The target is a putative mitochondrial acyl carrier protein from an ascomycete fungus, and the sequence used may be just one domain of it. Its binding site is a largely helical, acidic surface with a few exposed hydrophobic side chains. All structures and outcomes here come from computational prediction, and none has been confirmed by experiment.

Target sequence: MLSRFSSQLRFISAVRPVIPKFQPLRFYSVARPDAEKRILKVVSSFDKIQDPKKVTPTSTFANDLGLDSLDAVEVVMAIEEEFSIQIPDKDADEITSVGDAISYITKNPEAK

The starting design, a 74-residue minibinder: SNEEFKALSPAEQIEAILRKAETLLAEMREKLRREVEAGGGSPEAVEKARAKMKRMRSLTQRVVEMKVAAVLAQ

Predicted structure:
Amino acid sequence: MLSRFSSQLRFISAVRPVIPKFQPLRFYSVARPDAEKRILKVVSSFDKIQDPKKVTPTSTFANDLGLDSLDAVEVVMAIEEEFSIQIPDKDADEITSVGDAISYITKNPEAK
Amino acid sequence: SNEEFKALSPAEQIEAILRKAETLLAEMREKLRREVEAGGGSPEAVEKARAKMKRMRSLTQRVVEMKVAAVLAQ
Repeated sequence: MLSRFSSQLRFISAVRPVIPKFQPLRFYSVARPDAEKRILKVVSSFDKIQDPKKVTPTSTFANDLGLDSLDAVEVVMAIEEEFSIQIPDKDADEITSVGDAISYITKNPEAK
Repeated sequence: SNEEFKALSPAEQIEAILRKAETLLAEMREKLRREVEAGGGSPEAVEKARAKMKRMRSLTQRVVEMKVAAVLAQ
């Protein structure tokens, strides 16, 4: 049932009452707390991290963790494996922090 | 360090980029060899490792090309 509608008087559908004519947003994905937990584990387990305690939801790969863009290739691949997705190269270019990775995963309907 | 890298000539910067990429690819190849051994050398472990190596090479090449282009654009 849509809660913010004035014209949702047509809510009743006799054939499949729980399926609205309007499909829900395709952006359902891994919940943010789950994505955050899994990404923190993946990044903190990365062998080039000198200090795993510096891995936080806002840590930047370069400035906070000492990882340049070449090091980040392995991080991207580890995230792809963890969530069973392939990240387009253009999107991978924009993932420069733990936060960027979390945001990408929560917006990706293919992430598992 | 970033400051040490920026003090290099463009040719030296490109060489450093290529050398790091080669090192990372060699490290990944060894990691994947160990993963195949841990999986008992099964066809599934071999194919997974081959796919990961292909992905690593592809992403690494893209990043190398972007970094080299940035050096040459200075």

On the target, Leu70, Val73 and Met77 form a hydrophobic strip bordered by Asp47, Asp68, Asp71, Glu74, Glu80, Glu81, Asp89 and Asp93, with the basic Lys48 nearby. The binder lays its second and third helices against this surface. Below, residues belong to the binder unless assigned to the target. Each design is made from, and compared with, the working design, meaning the best one so far.

## Design 1: M56S/S58R

Met56, in helix 3, packs against the target's Val73, Glu74 and Met77, while nearby Ser58 has no steady contact. The pair of mutations is predicted to diminish binding. Arg58 forms a salt bridge with target Asp89, but Ser56 reaches only target Met77. The new charge pair may not make up for the lost packing.

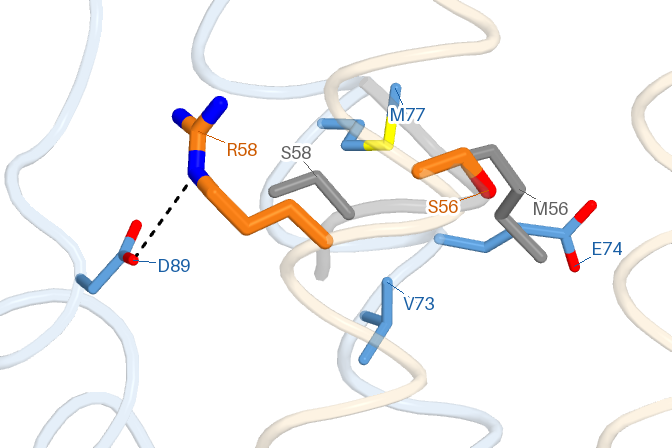
M56S/S58R beside target Val73, Glu74, Met77 and Asp89, with old side chains in gray, new ones in orange and target residues in blue. Dashes in these pictures mark polar contacts in a single prediction; the discussion ignores those that don't recur across predictions.

## Design 2: L24N/S58R

Leu24, in helix 2, rests on the target's Lys48 and Leu70, and Ser58 has no regular partner. This design ranks far worse. The prediction cannot place the binder with confidence, so there are no contacts to interpret and neither mutation can be singled out.

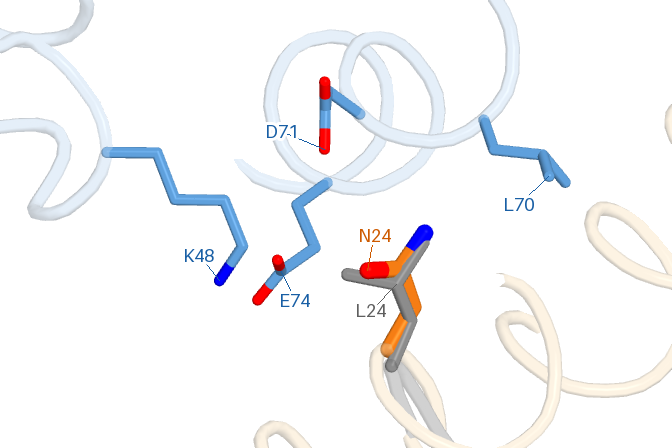
L24N laid onto the earlier pose, near target Lys48, Leu70, Asp71 and Glu74.

## Design 3: L24Q/E27I

Leu24 changes together with Glu27, which pairs with target Lys48 but also lies near the like-charged target Glu74. The design is predicted to bind much more weakly. Gln24 still meets target Leu70 and adds a hydrogen bond to target Asp71, while Ile27 finds no partner. Both positions lose hold of target Lys48, which may contribute.

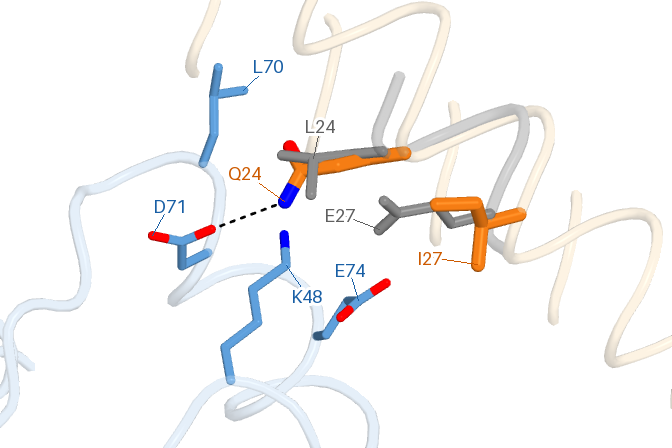
L24Q/E27I with target Lys48, Leu70, Asp71 and Glu74.

## Design 4: K20R/R55I

Lys20, in helix 2, forms salt bridges with the target's Asp68 and Asp71 and lies against its Leu70. Arg55, in helix 3, packs on the target's Met77, pairs with its Glu80 and Asp89, and hydrogen-bonds to the backbone of its Ile87. The change is predicted to be severely damaging. The binder adopts another pose, in which neither new residue has a steady contact. Isoleucine cannot supply arginine's charge or hydrogen bonds, a plausible cause, although K20R may share the responsibility.

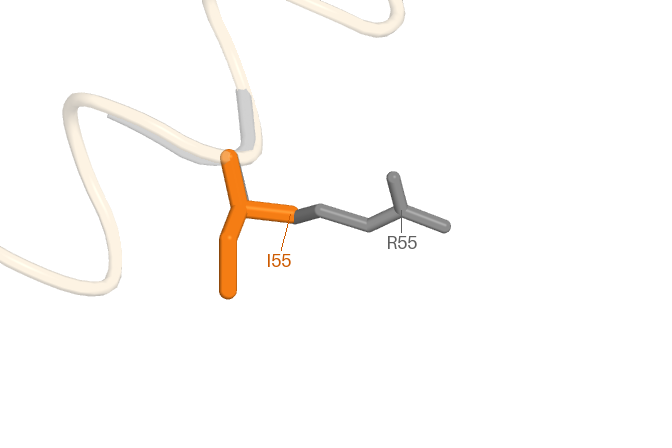
R55I with the two binders superimposed and no target residue near enough to draw.

## Design 5: M56S

Here the only change is at Met56, which covers the target's Val73, Glu74 and Met77. The design ranks worse. Ser56 retains only target Met77, a residue that Met28 now touches and Leu59 leaves. In this sequence, the small serine probably covers the hydrophobic strip less well.

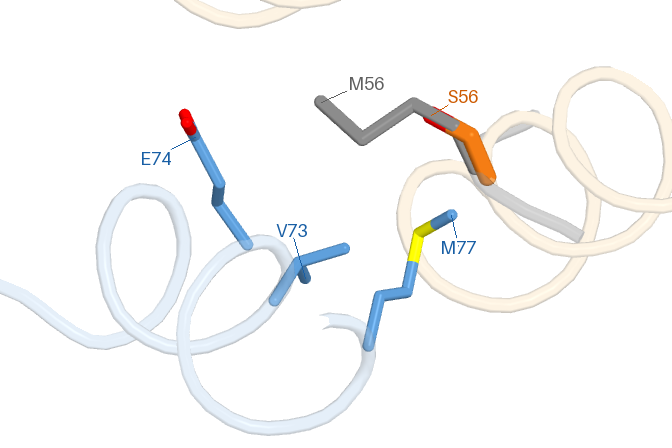
M56S facing target Val73, Glu74 and Met77.

## Design 6: L24E/K52R

Leu24 sits on the target's Lys48 and Leu70, and Lys52, in helix 3, forms a salt bridge with its Glu81. The mutations are predicted to diminish binding sharply. Arg52 preserves that bridge, and Glu24 gains one with target Lys48. However, Glu24 also brings negative charge close to the target's Asp68 and Asp71. Repulsion is a likely explanation, and a reminder to check all the neighbours of a new charge.

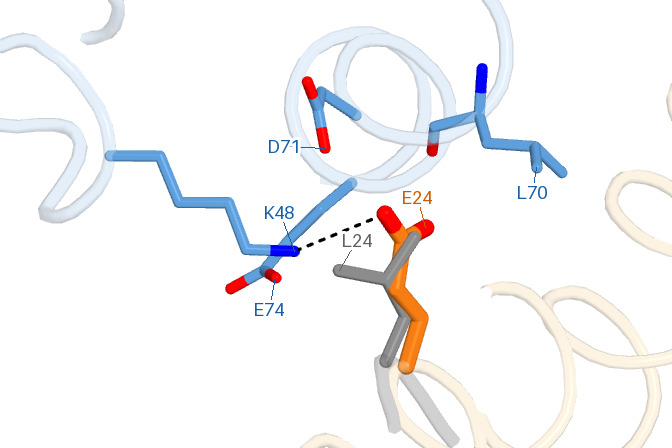
L24E among target Lys48, Leu70, Asp71 and Glu74.

## Design 7: L24E/E27R

These mutations replace two residues that touch target Lys48, the hydrophobic Leu24 and the acidic Glu27. The design ranks far worse. The binder settles into a different pose, with neither new side chain steadily engaged. In the original pose, Glu24 would face the target's aspartates and Arg27 its lysine, so mismatched charges may drive the move.

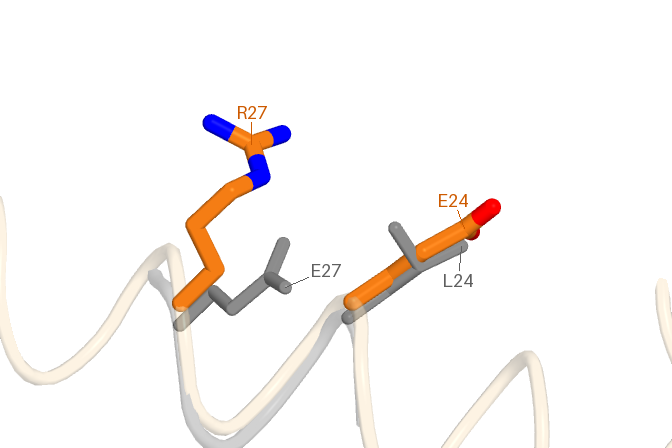
L24E/E27R with the two binders superimposed and no target residue within drawing range.

## Design 8: E27M/R62Y

Glu27 pairs with target Lys48, while Arg62, in helix 3, packs on the target's Asp89 and pairs with its Asp93. The change is predicted to be tolerated, ranking about level, and is not kept. Met27 has no steady contact, but Tyr62 lies across the target's Asp89, Lys90 and Asp93, and Leu59 shifts toward the target's Val76, Asp89 and Ala92. New packing may offset the two lost salt bridges.

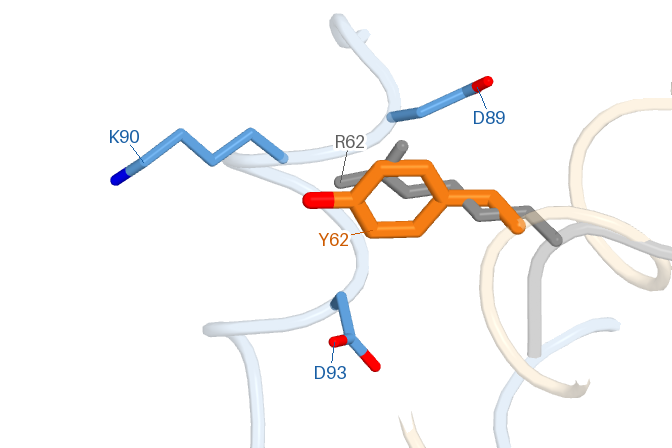
R62Y next to target Asp89, Lys90 and Asp93.

## Design 9: K54E/M56S

Lys54, in helix 3, has no steady contact with the target, and Met56 packs on the target's Val73, Glu74 and Met77. Together the mutations are predicted to boost binding, and this becomes the working design.

Ser56 again touches only target Met77, joined there by Met28. Since M56S alone ranks worse, K54E makes the difference, at least alongside Ser56. Yet Glu54 has no steady partner on the target, so the contacts do not explain the gain. It might stabilize a stretch of helix rich in positive charge, but that is conjecture.

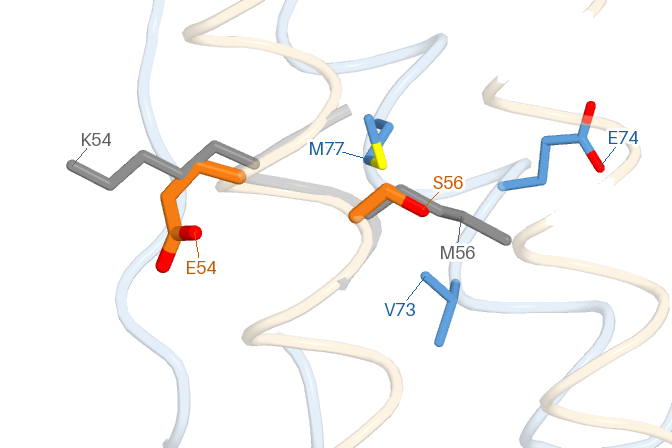
K54E/M56S with target Val73, Glu74 and Met77.

## Design 10: K20R

Lys20 bridges the target's Asp68 and Asp71 while leaning on its Leu70. With arginine there, the design is predicted to bind more weakly. Arg20 keeps all three contacts, so they offer no explanation. Perhaps its broad guanidinium group fits between the aspartates less well than lysine's compact amine.

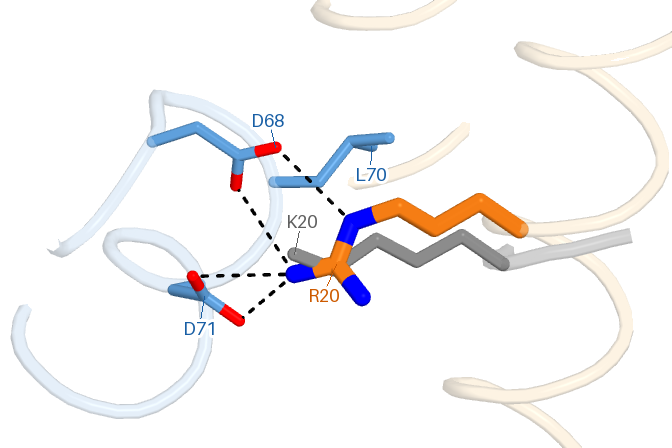
K20R beside target Asp68, Leu70 and Asp71.

## Design 11: K52H

Lys52 forms a salt bridge with target Glu81. Histidine in its place is predicted to be damaging. His52 packs on target Met77 instead, Met28 loses that same residue, and Lys31 loses its bridge to target Glu74. Shorter than lysine and mostly uncharged, histidine is probably a poor match for this acidic edge.

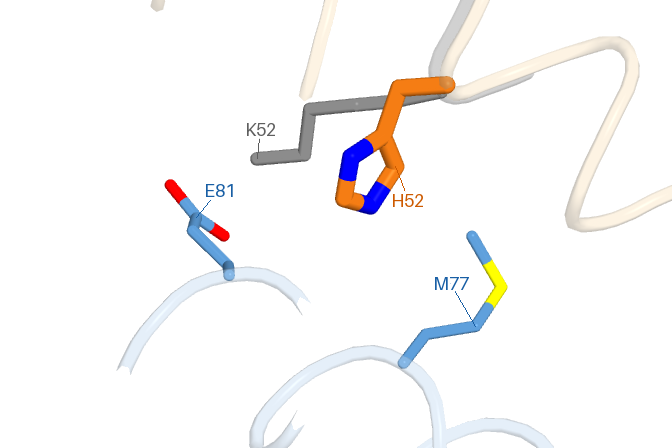
K52H near target Met77 and Glu81.

## Design 12: L24W/M66H

In the working design, Leu24 touches only target Leu70, and Met66, in helix 3, packs on target Asp93. This pair ranks far worse. Trp24 spreads over the target's Leu70, Val73 and Glu74, while His66 only grazes target Asp93. The salt bridges from Lys20 to target Asp71 and from Glu27 to target Lys48 disappear. The bulky ring may push its neighbours out of place, though M66H could also contribute.

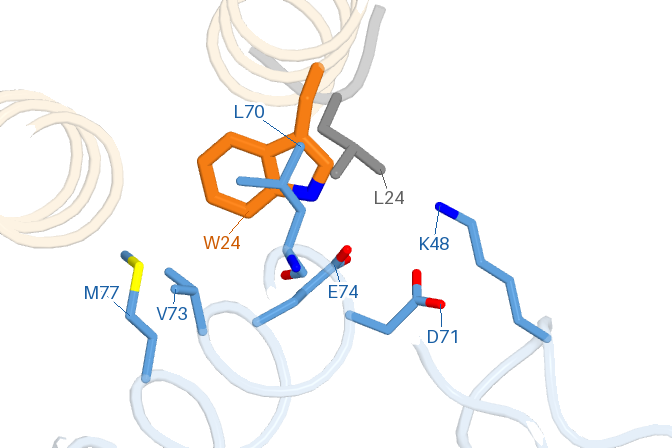
L24W amid target Lys48, Leu70, Asp71, Val73, Glu74 and Met77.

## Design 13: M66K

Met66 rests against target Asp93. Lysine is predicted to be tolerated, with essentially no change in rank, and the working design keeps methionine. Lys66 preserves the packing and adds a salt bridge to that aspartate. The bridge may add little because Arg62 already pairs with the same residue.

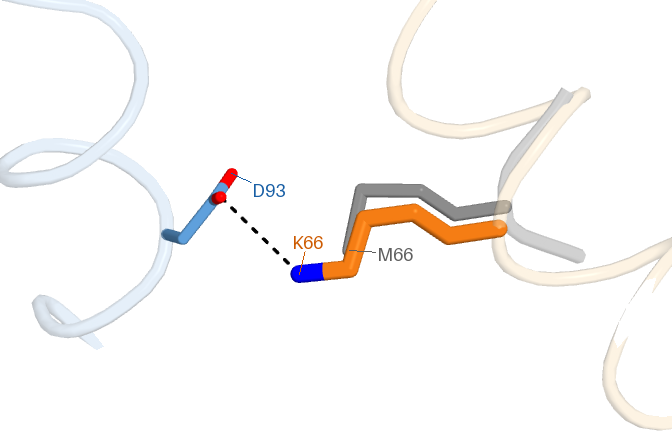
M66K with target Asp93.

## Design 14: L24N

Leu24 packs on target Leu70, close to the target's charged Lys48 and Asp71. The asparagine variant is predicted to bind more tightly and becomes the working design, now carrying L24N/K54E/M56S.

Asn24 trades the packing for hydrogen bonds to both charged residues. A short, neutral amide can accept a bond from lysine and donate one to aspartate, which may suit this spot better than longer glutamine, charged glutamate or bulky tryptophan. The same mutation ranks far worse in design 2, with S58R and without K54E/M56S, so its benefit appears to depend on the surrounding sequence.

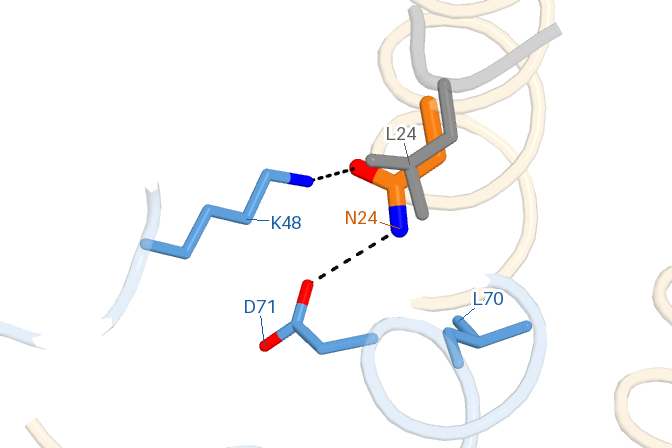
L24N with target Lys48, Leu70 and Asp71.

## Design 15: N24L/V68I

Asn24 hydrogen-bonds to the target's Lys48 and Asp71, and Val68, in helix 3, has no steady contact. The design ranks worse. Leu24 returns to target Leu70 without those bonds, Lys31 loses its bridge to target Asp47, and Ile68 remains unengaged. This fits a preference for asparagine in the current sequence, although V68I is not tested separately.

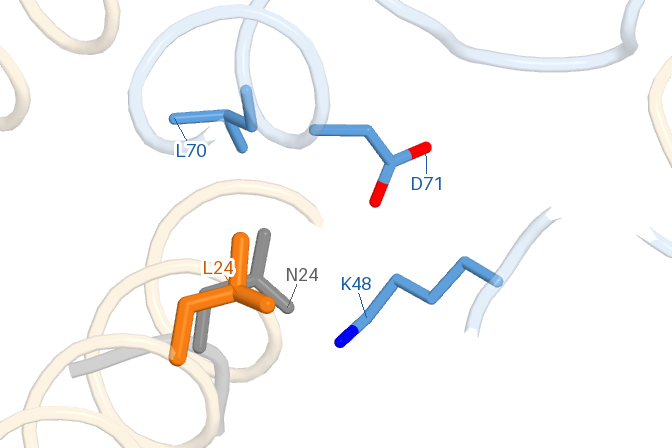
N24L beside target Lys48, Leu70 and Asp71.

## Design 16: S56I/K67S

Ser56 touches target Met77, and Lys67, in helix 3, lies against target Leu70. The mutations are predicted to diminish binding. Ile56 reaches the target's Glu74 as well as its Met77, but Met28 loses the latter, and Ser67 only brushes target Ser69. The cost could come from uncovering target Leu70 or from a poor fit of branched isoleucine.

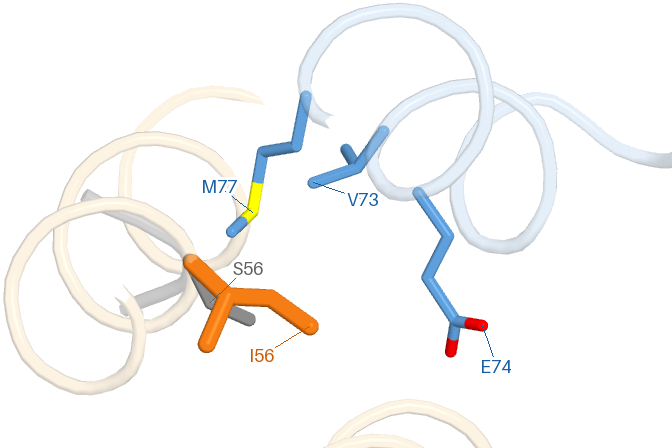
S56I facing target Val73, Glu74 and Met77.

## Design 17: I17Y/R55M

Ile17, in helix 2, makes only glancing contact with target Leu70, while Arg55 engages the target's Met77, Glu80, Ile87 and Asp89. The change is predicted to be highly damaging, and no reliable pose emerges. As in design 4, losing arginine's polar network is a likely cause, but the larger Tyr17 could also be disruptive.

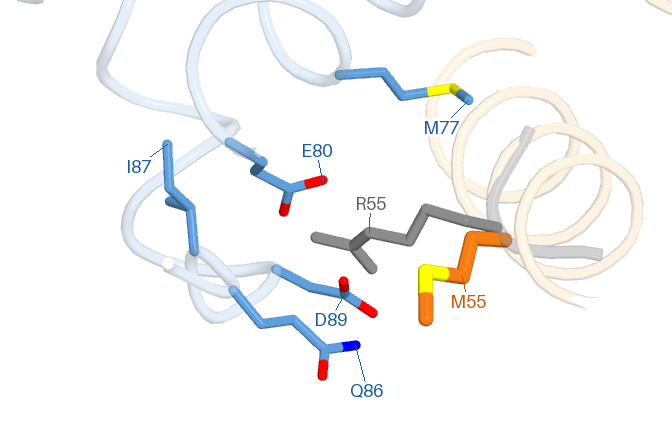
R55M laid onto the earlier pose, near target Met77, Glu80, Gln86, Ile87 and Asp89.

## Design 18: N24P/K52M

Asn24 bonds to the target's Lys48 and Asp71, and Lys52 pairs with its Glu81. This design is predicted to bind far more weakly. Pro24 has no steady contact, and Met52 packs on target Met77 with no salt bridge. Lys20 and Lys31 also lose bridges to the target's Asp71 and Asp47, respectively. Proline may distort helix 2, compounding the loss of charge at position 52.

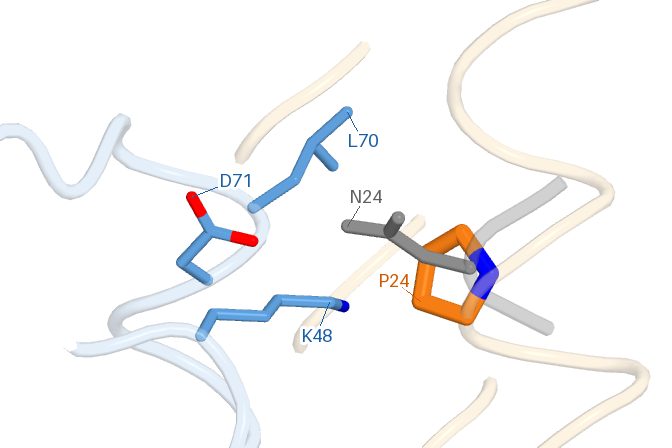
N24P near target Lys48, Leu70 and Asp71.

## The final design

The best overall is design 14, carrying L24N/K54E/M56S. It ranks far better than the start, and its interface is predicted with confidence.

Final sequence: SNEEFKALSPAEQIEAILRKAETNLAEMREKLRREVEAGGGSPEAVEKARAKMERSRSLTQRVVEMKVAAVLAQ

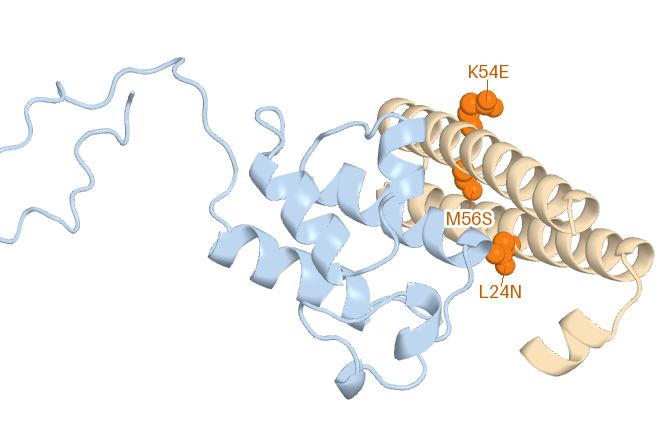
The whole final complex, with the target in pale blue, the binder in pale orange and the side chains that differ from the start as orange spheres.

## What this target wants from a binder

The predictions favor a binder that covers the hydrophobic strip and meets the surrounding acids with long, positive side chains. Arg55 appears central, tying together the target's Met77, Glu80, Ile87 and Asp89, though it is only ever replaced alongside another mutation. Single mutations favor lysine over arginine at position 20, facing target Asp68 and Asp71, and lysine over histidine at 52, facing target Glu81. Lys31 and the binder's own Lys48 add further salt bridges.

Ala21, Met28, Leu59, Val63 and the hydrocarbon stem of Lys67 cover the strip. At position 24, the predictions favor a small neutral amide linking the target's Lys48 and Asp71, in a binder that also carries Glu54 and Ser56. Serine at 56 is favored only together with Glu54. There is more freedom near target Asp93, where position 66 accepts methionine or lysine, and Tyr62 is tolerated alongside Met27.

The predictions argue against negative charge, great bulk or proline at position 24, and against uncharged replacements at 52 and 55. They also give little reward for simply adding contacts, particularly when existing salt bridges are lost along the way.